# Antibody edits against an Archease domain-containing protein

The target was an Archease domain-containing protein from Candidatus Omnitrophota.

Target sequence: MKRYEFIEHTADVAVKAYGGSLKELFASAALAMCCVQVSKKGNRPAPALKEAIIKKEEEELEDLLKSWLDELLFYFSSQRLILHRIKALVIKEHALEASVLLEAFDEDFFESKNEIRAVTYNELKVERIRNRWQARIIFDI

Starting antibody Fv, numbered sequentially along each chain: VH: EVQLVQSGAEVKKPGASVKVSCKASGYDFTISSIYWVRQAPGQGLEWIGEILVAMGLANFNEKFKSRATLTVDTSTSTAYLELSSLRSEDTAVYYCARELDGYYWGQGTLVTVSS VL: DIQMTQSPSSLSASVGDRVTITCKASQNINNNLAWFQQKPGKAPKGLIRSASTLASGVPSRFSGSGSGTDFTLTISSLQPEDFATYYCQQDYILPLTFGQGTKVEIK

Predicted starting complex, target first:
């Protein structure tokens, strides 16, 4: 089943992400953001991987989700590193600790789709419906 | 509960191909990657490659790149390893695995290549 | 490719002994190192990730240390169920590579 989908928006990119748990929701949102940012052009040599530890704590789940995505976006904007995979992701009482592997954005093998300027607060919502988590996220491009 | 369940043992002749399946359950298949590792009898572990499920992007150990294919079917939450042009030294137990908040391995699939 | 060299290749020890296994990388891998336990006929089982982080459900007698090129797995008080082969693995650069293994036998 689809873990995220694009939704109609006039000027920016909007997605709705889903998960059976908060961990799965946050992971799906990170993968969705990566797919907004880049697409593959073809196969490539095996990349070098950089591990990053991400720790965040916020009062609301929406702020926590934004903070999580903001950190990943910062790795891309500041160091041209994209998410390869998530090694660990623990979310407990509005605190998050994650270990991720990142790889260099190589223009020979990835194409930049959208240059995300910000993860916005606009209509940002994290909610549980029928034992499934979902989030609406708008990326300013 | 996270589980990876692999297809059964195979006996092949040199030059044939084999396709091993790995069915995932108990988690969202798309949020992790699937690795493939093999172990020849009495030997250590050798990484074959991985597939980043969300993007459908495969990475290979160069040793296998010309003969190995990694695919996924997200509708059945199943990953596949296909290895072609089999030789006797390809006789091994083939494992799928993933890492997310721990390491989860399939039970292994013995592939025997003999004349 | 990054070569991972384990020492010793095998050892014999008694229940209650402190066991130390080392793993050396051919280049700096920061803390990108995992340890696995494998019993005969079974799939490997994850013990440690990121050099020192113990996996859930793994007994506290297991610990990992090191960074850069030199890493250690320690079993503080060997138990009968710890009889197995142990592998280190790096995930700093693809391809992922494993040490050749260390077989721990109980006297």
């Amino acid at each position: 089943m689809k873990r995220y989908e694009f939704i109609e928006h006039t000027a920016d990119v909007a997605v709705k992400a889903y998960g059976g748990s908060l961990k799965e929701l946050f992971a799906s949102a990170a993968l969705a953001m990566c797919c907004v940012q880049v697409s593959k052009k073809g196969n490539r040599p095996a990349p070098a991987l950089k591990e990053a530890i991400i720790k965040k704590e916020e009062e609301e789940l929406e702020d926590l989700l934004k903070s999580w995505l903001d950190e990943l976006l910062f790795y891309f904007s500041s160091q041209r590193l994209i998410l390869h995979r998530i090694k660990a992701l623990v979310i407990k009482e509005h605190a998050l600790e994650a270990s991720v592997l990142l790889e260099a954005f190589d223009e020979d093998f990835f194409e930049s789709k959208n240059e995300i300027r910000a993860v916005t607060y606009n209509e940002l919502k994290v909610e549980r419906i029928r034992n499934r988590w979902q989030a609406r996220i708008i990326f300013d491009i | 509960e996270v589980q990876l369940v692999q297809s059964g043992a195979e006996v092949k002749k040199p030059g044939a191909s084999v396709k091993v399946s790995c069915k995932a359950s108990g988690y969202d298949f798309t949020i992790s990657s699937i690795y493939w590792v093999r172990q020849a009898p009495g030997q250590g572990l050798e990484w074959i490659g991985e597939i980043l499920v969300a993007m459908g992007l495969a990475n290979f150990n160069e040793k296998f790149k010309s003969r190995a294919t990694l695919t996924v079917d997200t509708s059945t939450s199943t990953a596949y390893l296909e290895l072609s042009s089999l030789r006797s030294e390809d006789t091994a137990v083939y494992y799928c695995a993933r890492e997310l908040d721990g390491y989860y391995w399939g039970q292994g699939t013995l592939v025997t290549v003999s004349s | 490719d990054i070569q991972m060299t384990q020492s010793p290749s095998s050892l014999s020890a008694s229940v209650g002994d402190r066991v130390t296994i080392t793993c050396k990388a051919s280049q700096n891998i920061n803390n990108n190192l995992a340890w696995f336990q494998q019993k005969p006929g079974k799939a490997p089982k994850g013990l440690i990730r990121s050099a020192s982080t113990l996996a859930s459900g793994v007994p506290s007698r297991f610990s990992g240390s090191g960074s850069g090129t030199d890493f250690t797995l320690t079993i503080s008080s060997l138990q009968p169920e710890d009889f197995a082969t142990y592998y280190c693995q790096q995930d700093y650069i693809l391809p992922l590579t494993f040490g050749q293994g260390t077989k721990v036998e109980i006297k």

All structures and binding changes here were computed, not measured in the lab.

## CDR-H2 and the surface around target H84

The first variant carried heavy E50Q, and its predicted class was strongly affinity-reducing. In the starting design, which served as the template, heavy E50 formed a hydrogen bond with target H84. The variant had no reliable modelled pose. Glutamine keeps roughly the size of glutamate and can still form hydrogen bonds, so the lost negative charge probably mattered, especially with target R85 nearby.

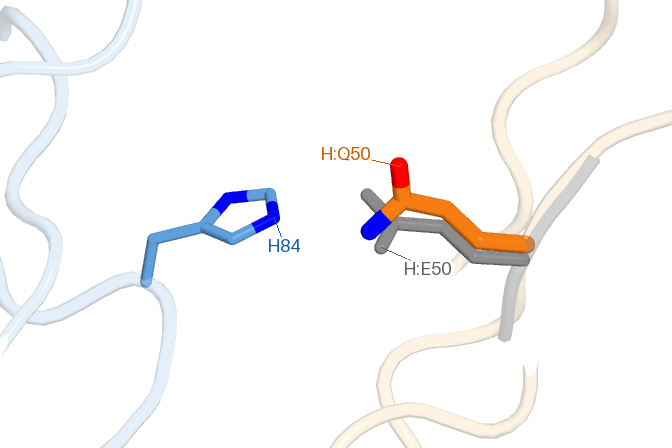
Heavy E50Q is overlaid on the template pose near target H84, with the old side chain gray, the new one orange and the target blue. Each close-up shows one of several predicted models, with close polar atoms joined by dashes; the text counts only contacts that most of the models share.

Computed scoring placed heavy E50H with light N32R far below the template. Again the acid facing target H84 was removed, while light N32, which only grazed target L49, E51 and L101, became long and positive. No dependable pose emerged. The loss of the acid could have been enough, leaving the arginine's effect unknown.

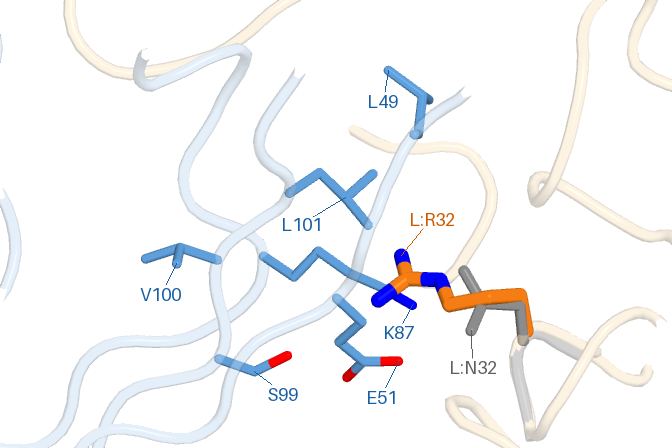
Light N32R is overlaid on the template pose near target L49, E51, K87 and L101.

Relative to the template, heavy L52A with heavy N59F made the predicted interaction much weaker. Heavy L52 had rested against target H84, and heavy N59 had hydrogen-bonded to target R44. Alanine offers less packing surface and phenylalanine lacks the polar amide, but without a trustworthy pose neither explanation could be checked.

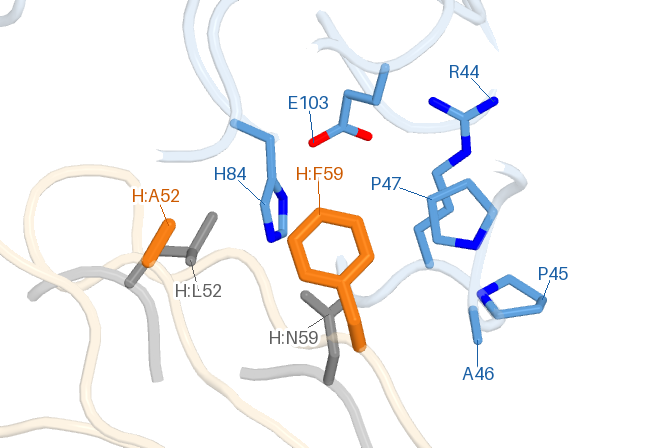
Heavy N59F and L52A are shown with target R44, P47 and H84.

## The CDR3 loops and the target strand through K87

The heavy L100F variant was expected to bind more avidly than the template. Leucine had contacted target I86 and A88. Phenylalanine kept I86 and reached K23, A27 and L89, bridging a target helix and strand, while heavy D28 gained a hydrogen bond to target S28. The larger ring probably filled this mostly nonpolar site better. This variant became the template.

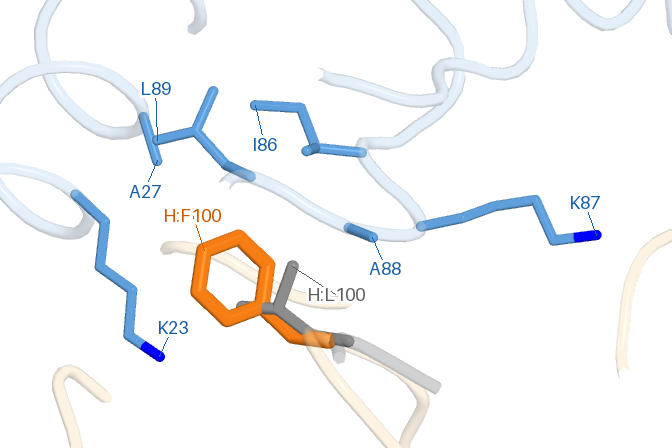
Heavy L100F is shown with target K23, A27, I86, A88 and L89.

Heavy L52Y with light L94P was classed by prediction as strongly affinity-reducing. The leucines had packed against target H84 and against target A46, P47 and L49, respectively. Light L94 had also made a backbone hydrogen bond to target P47, which proline cannot donate. Tyrosine may have fitted poorly beside target H84, but no reliable pose was available to distinguish these possibilities.

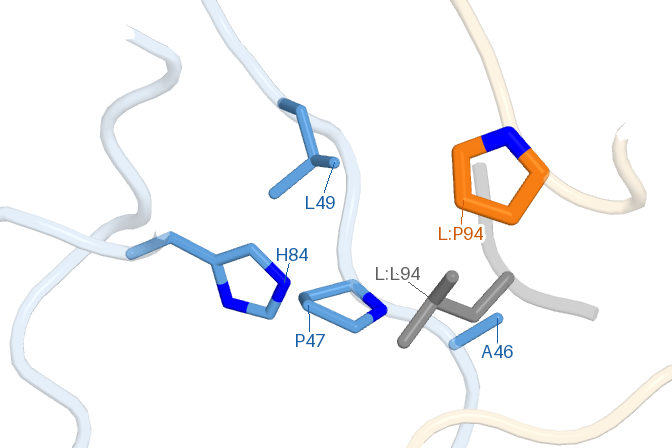
Light L94P is shown with target A46, P47, L49 and H84.

Computed scoring put light L96F about level with the template. Leucine had made no consistent target contact, whereas the ring lay against target R85, which also gained polar bonds from heavy Y35 and E50. However, heavy D28 lost its backbone bond to target E24, and heavy E99 and F100 lost some packing. Gains and losses apparently balanced, and the edit was not kept.

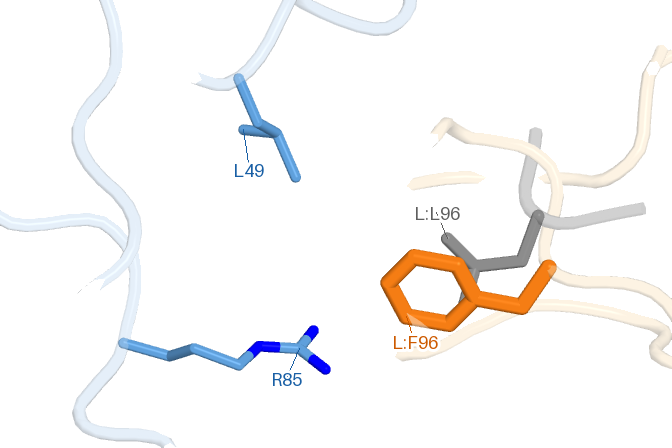
Light L96F is shown with target L49 and R85.

Compared with the template, heavy D101N with light I93Q strengthened the predicted interaction. Heavy N101 gave up the aspartate's salt bridge to target K23 but preserved the hydrogen bonds to the backbone of target K87 and L89. Light Q93 stopped packing against target A48 and only brushed A46 and P47. Elsewhere, heavy E99 gained a salt bridge to target K87, and heavy F100 lost contact with K23. The K23 salt bridge thus appeared dispensable, though neither edit could be credited alone. Both entered the template.

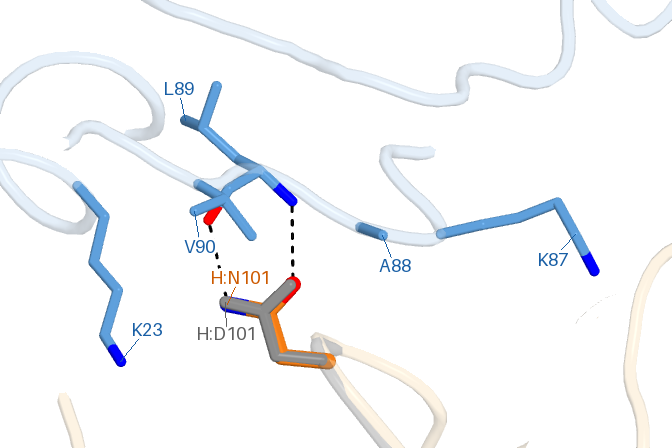
Heavy D101N is shown with target K23, K87, A88 and L89.

In this new background, light L96F was expected to bind about as well as the template. The ring now met target L49, while light L94 lost its contact with that residue. One nonpolar contact seemed simply to replace another, and the template stayed unchanged.

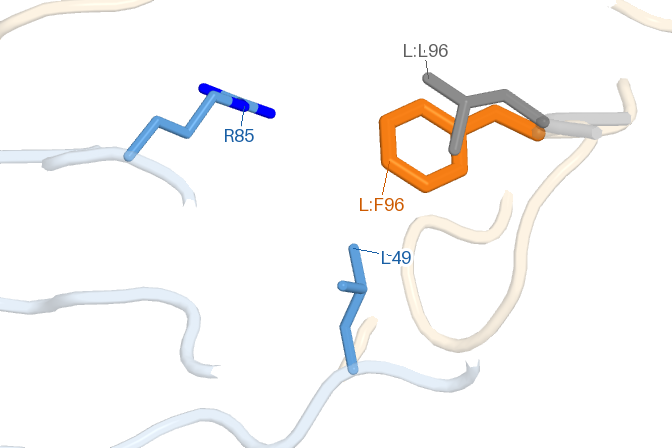
Light L96F is shown beside target L49 and R85.

## CDR-H1 and the light-chain contacts

The predicted class for heavy S32F with heavy S33Y was affinity-reducing. Heavy position 32 had no consistent target contact before or after. Heavy S33 had only grazed target R85, whereas tyrosine packed against both H84 and R85. Despite some other new contacts, heavy I31 lost target A27, heavy A54 lost target L31, and heavy E99 lost its salt bridge to K87. The added bulk may have displaced the neighbouring loops.

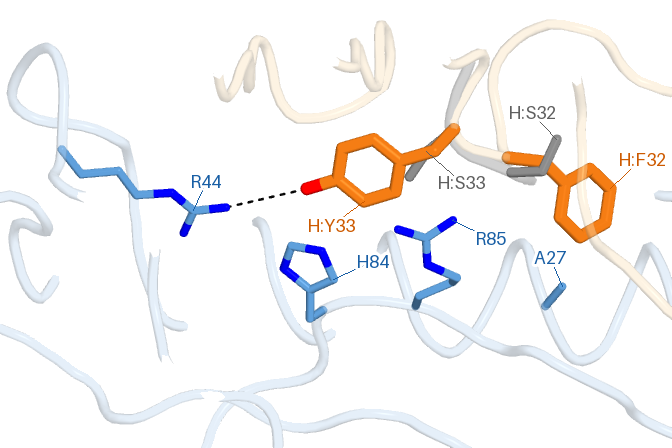
Heavy S33Y and S32F are shown with target A27, R44, H84 and R85.

Computed scoring placed the combination of light T53I, Y92L and L96F above the template. Light position 53 made no lasting target contact with either side chain. Light L92 lost the tyrosine's backbone hydrogen bond with target L49, and light F96 packed against that residue. Heavy S33 gained a hydrogen bond to target R85, and heavy I31 and F100 gained packing on target E24 and K23. Light S50 and D91 lost their bonds to target E51 and R85, respectively.

Light L96F alone had been neutral, so the gain probably needed at least one of the other edits, although the contacts did not show how. All three were carried forward.

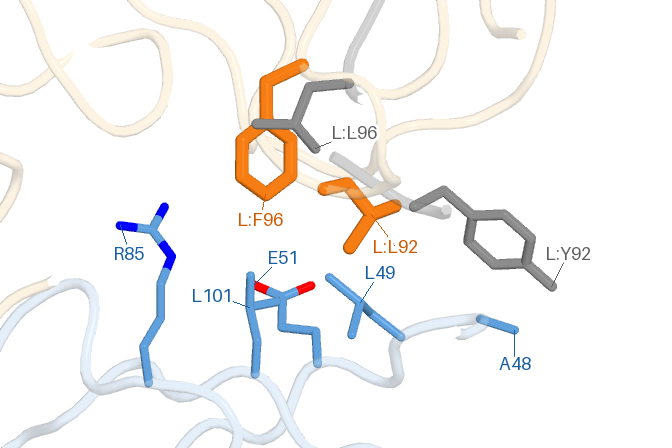
Light Y92L and L96F are shown with target A48, L49, E51, R85 and L101.

Relative to the template, light N32F weakened the predicted interaction. Light N32 had by then formed a hydrogen bond with target E51. Phenylalanine replaced it with packing against target E51, K87 and L101. Light D91 lost its backbone bond to target K87, and heavy D28 lost its bond to target S28 and lay near the like-charged E24. Covering charged residues with a ring probably did not repay the lost polar bonds.

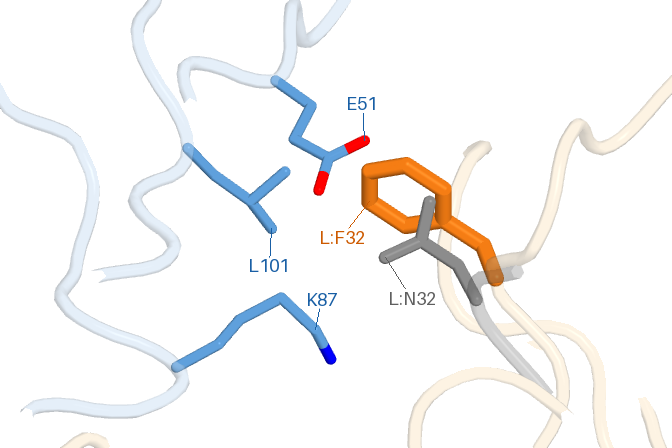
Light N32F is shown with target E51, K87 and L101.

## The rim and the charged centre

The heavy L57M variant was expected to bind much as the template did. Methionine kept the leucine's packing against target R44 and F110 and added K40. The site seemed to accept either aliphatic side chain, and leucine was retained.

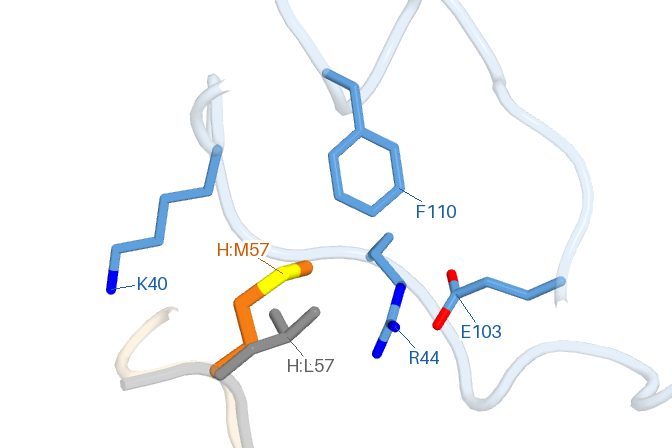
Heavy L57M is shown with target K40, R44 and F110.

Heavy F100D and N101I, together with light D91E, were classed by prediction as strongly affinity-reducing. Heavy D100 barely reached the site the ring had filled. Heavy I101 lost the bonds to the backbone of target K87 and L89 and lay against E24 instead. Light E91 lost its bonds to target K87, making a backbone bond to R85. Heavy D28 also lost its hydrogen bonds. Several anchors went at once, so no single cause could be assigned.

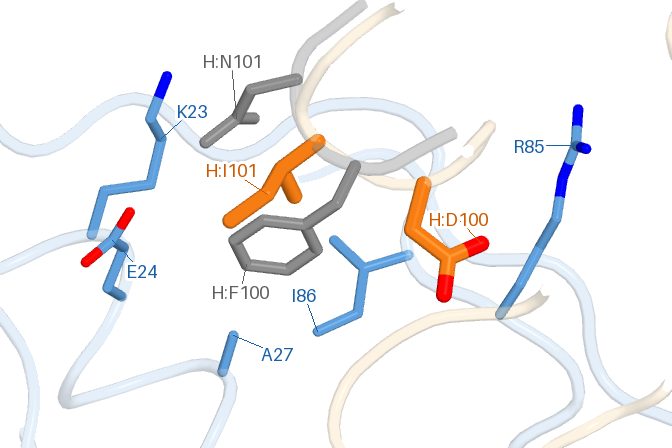
Heavy N101I and F100D are overlaid in the variant's pose with target K23, E24, A27, R85 and I86.

Computed scoring left heavy D28Y with light L94Q about level with the template. Heavy Y28 lost the salt bridge to target R3 and the hydrogen bond to S28, but packed against R3, Y18 and G19 and kept the backbone bond to E24. Light Q94 kept target L49 while losing A46 and P47, and heavy S33 lost its bond to R85. Both positions may be tolerant, or the effects may have cancelled. Neither edit was kept.

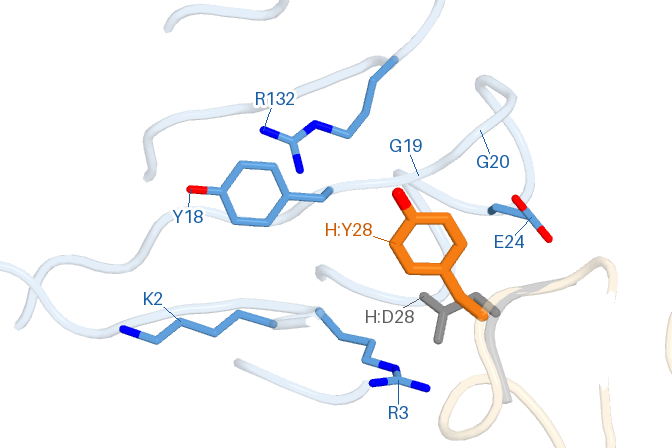
Heavy D28Y is shown with target R3, Y18, G19 and E24.

Against the template, heavy F100Y with light N32K and F96Y made the predicted interaction far weaker. Of the phenylalanine's partners, heavy Y100 kept only target I86, perhaps because its hydroxyl suited the nonpolar site poorly. Light K32 turned the hydrogen bond with target E51 into a salt bridge, and light Y96 traded packing on target L49 for a hydrogen bond to R85. Heavy D28 and S33 lost their hydrogen bonds. The new polar contacts apparently did not compensate, though no edit was isolated.

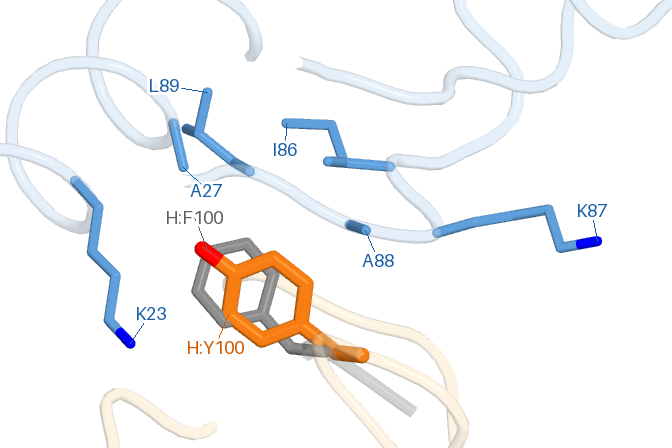
Heavy F100Y is shown with target K23, A27, I86 and L89.

The variant with heavy D28F, E99K and Y103R was expected to bind far less avidly than the template. Heavy E99 had formed salt bridges with target R85 and K87, so lysine there plausibly introduced repulsion. The antibody adopted a different pose, with heavy K99 contacting target E57 and E58. Heavy F28 lost the aspartate's contacts with target R3, E24 and S28, and heavy R103 lost the tyrosine's slight contact with R85.

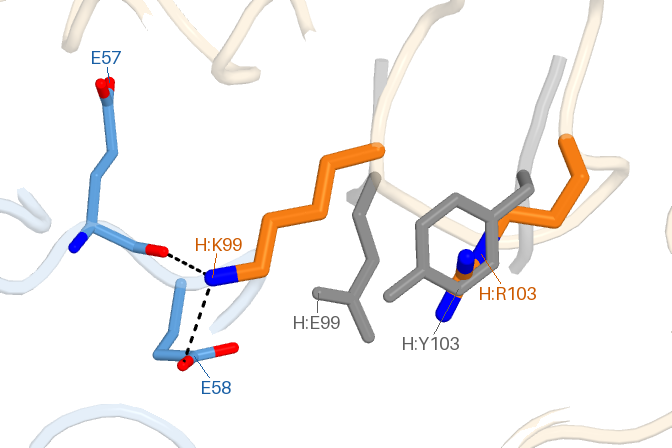
Heavy E99K and Y103R are overlaid in the variant's pose with target E57 and E58.

## What the target asks of a binder

The best design carried heavy L100F and D101N, and light T53I, Y92L, I93Q and L96F. It was predicted to bind far better than the start, with a confidently modelled interface.

Final sequence: VH: EVQLVQSGAEVKKPGASVKVSCKASGYDFTISSIYWVRQAPGQGLEWIGEILVAMGLANFNEKFKSRATLTVDTSTSTAYLELSSLRSEDTAVYYCAREFNGYYWGQGTLVTVSS VL: DIQMTQSPSSLSASVGDRVTITCKASQNINNNLAWFQQKPGKAPKGLIRSASILASGVPSRFSGSGSGTDFTLTISSLQPEDFATYYCQQDLQLPFTFGQGTKVEIK

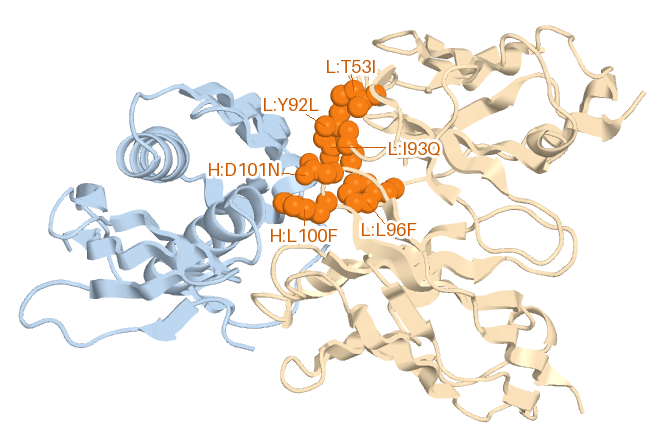
The final complex is shown with the target pale blue, the binder pale orange and the changed side chains as orange spheres.

The predictions favor a binder that grips the target strand from H84 to L89. Acidic side chains suit heavy 50, facing target H84, and heavy 99 and light 91, facing its basic R85 and K87. Phenylalanine at heavy 100, wedged among target K23, A27, I86 and L89, gave the only gain traced to a single edit. Heavy 101 appears to need a side chain that can bond to the target backbone, but not a charge.

Around this core, the predictions favor small polar residues at heavy 33 and light 32, for target R85 and E51. The best design also kept heavy L52 against target H84 and heavy N59 bonded to R44. Heavy 57 accepted leucine or methionine, and heavy 28 and light 94 showed some latitude.

The clearest things to avoid are neutralizing heavy E50 and placing phenylalanine at light 32. Combined edits also argue, less directly, against a positive heavy 99, a polar heavy 100, rings at heavy 32 and 33, and proline at light 94. Extra contacts alone did not ensure a predicted gain, particularly when existing hydrogen bonds and salt bridges were lost.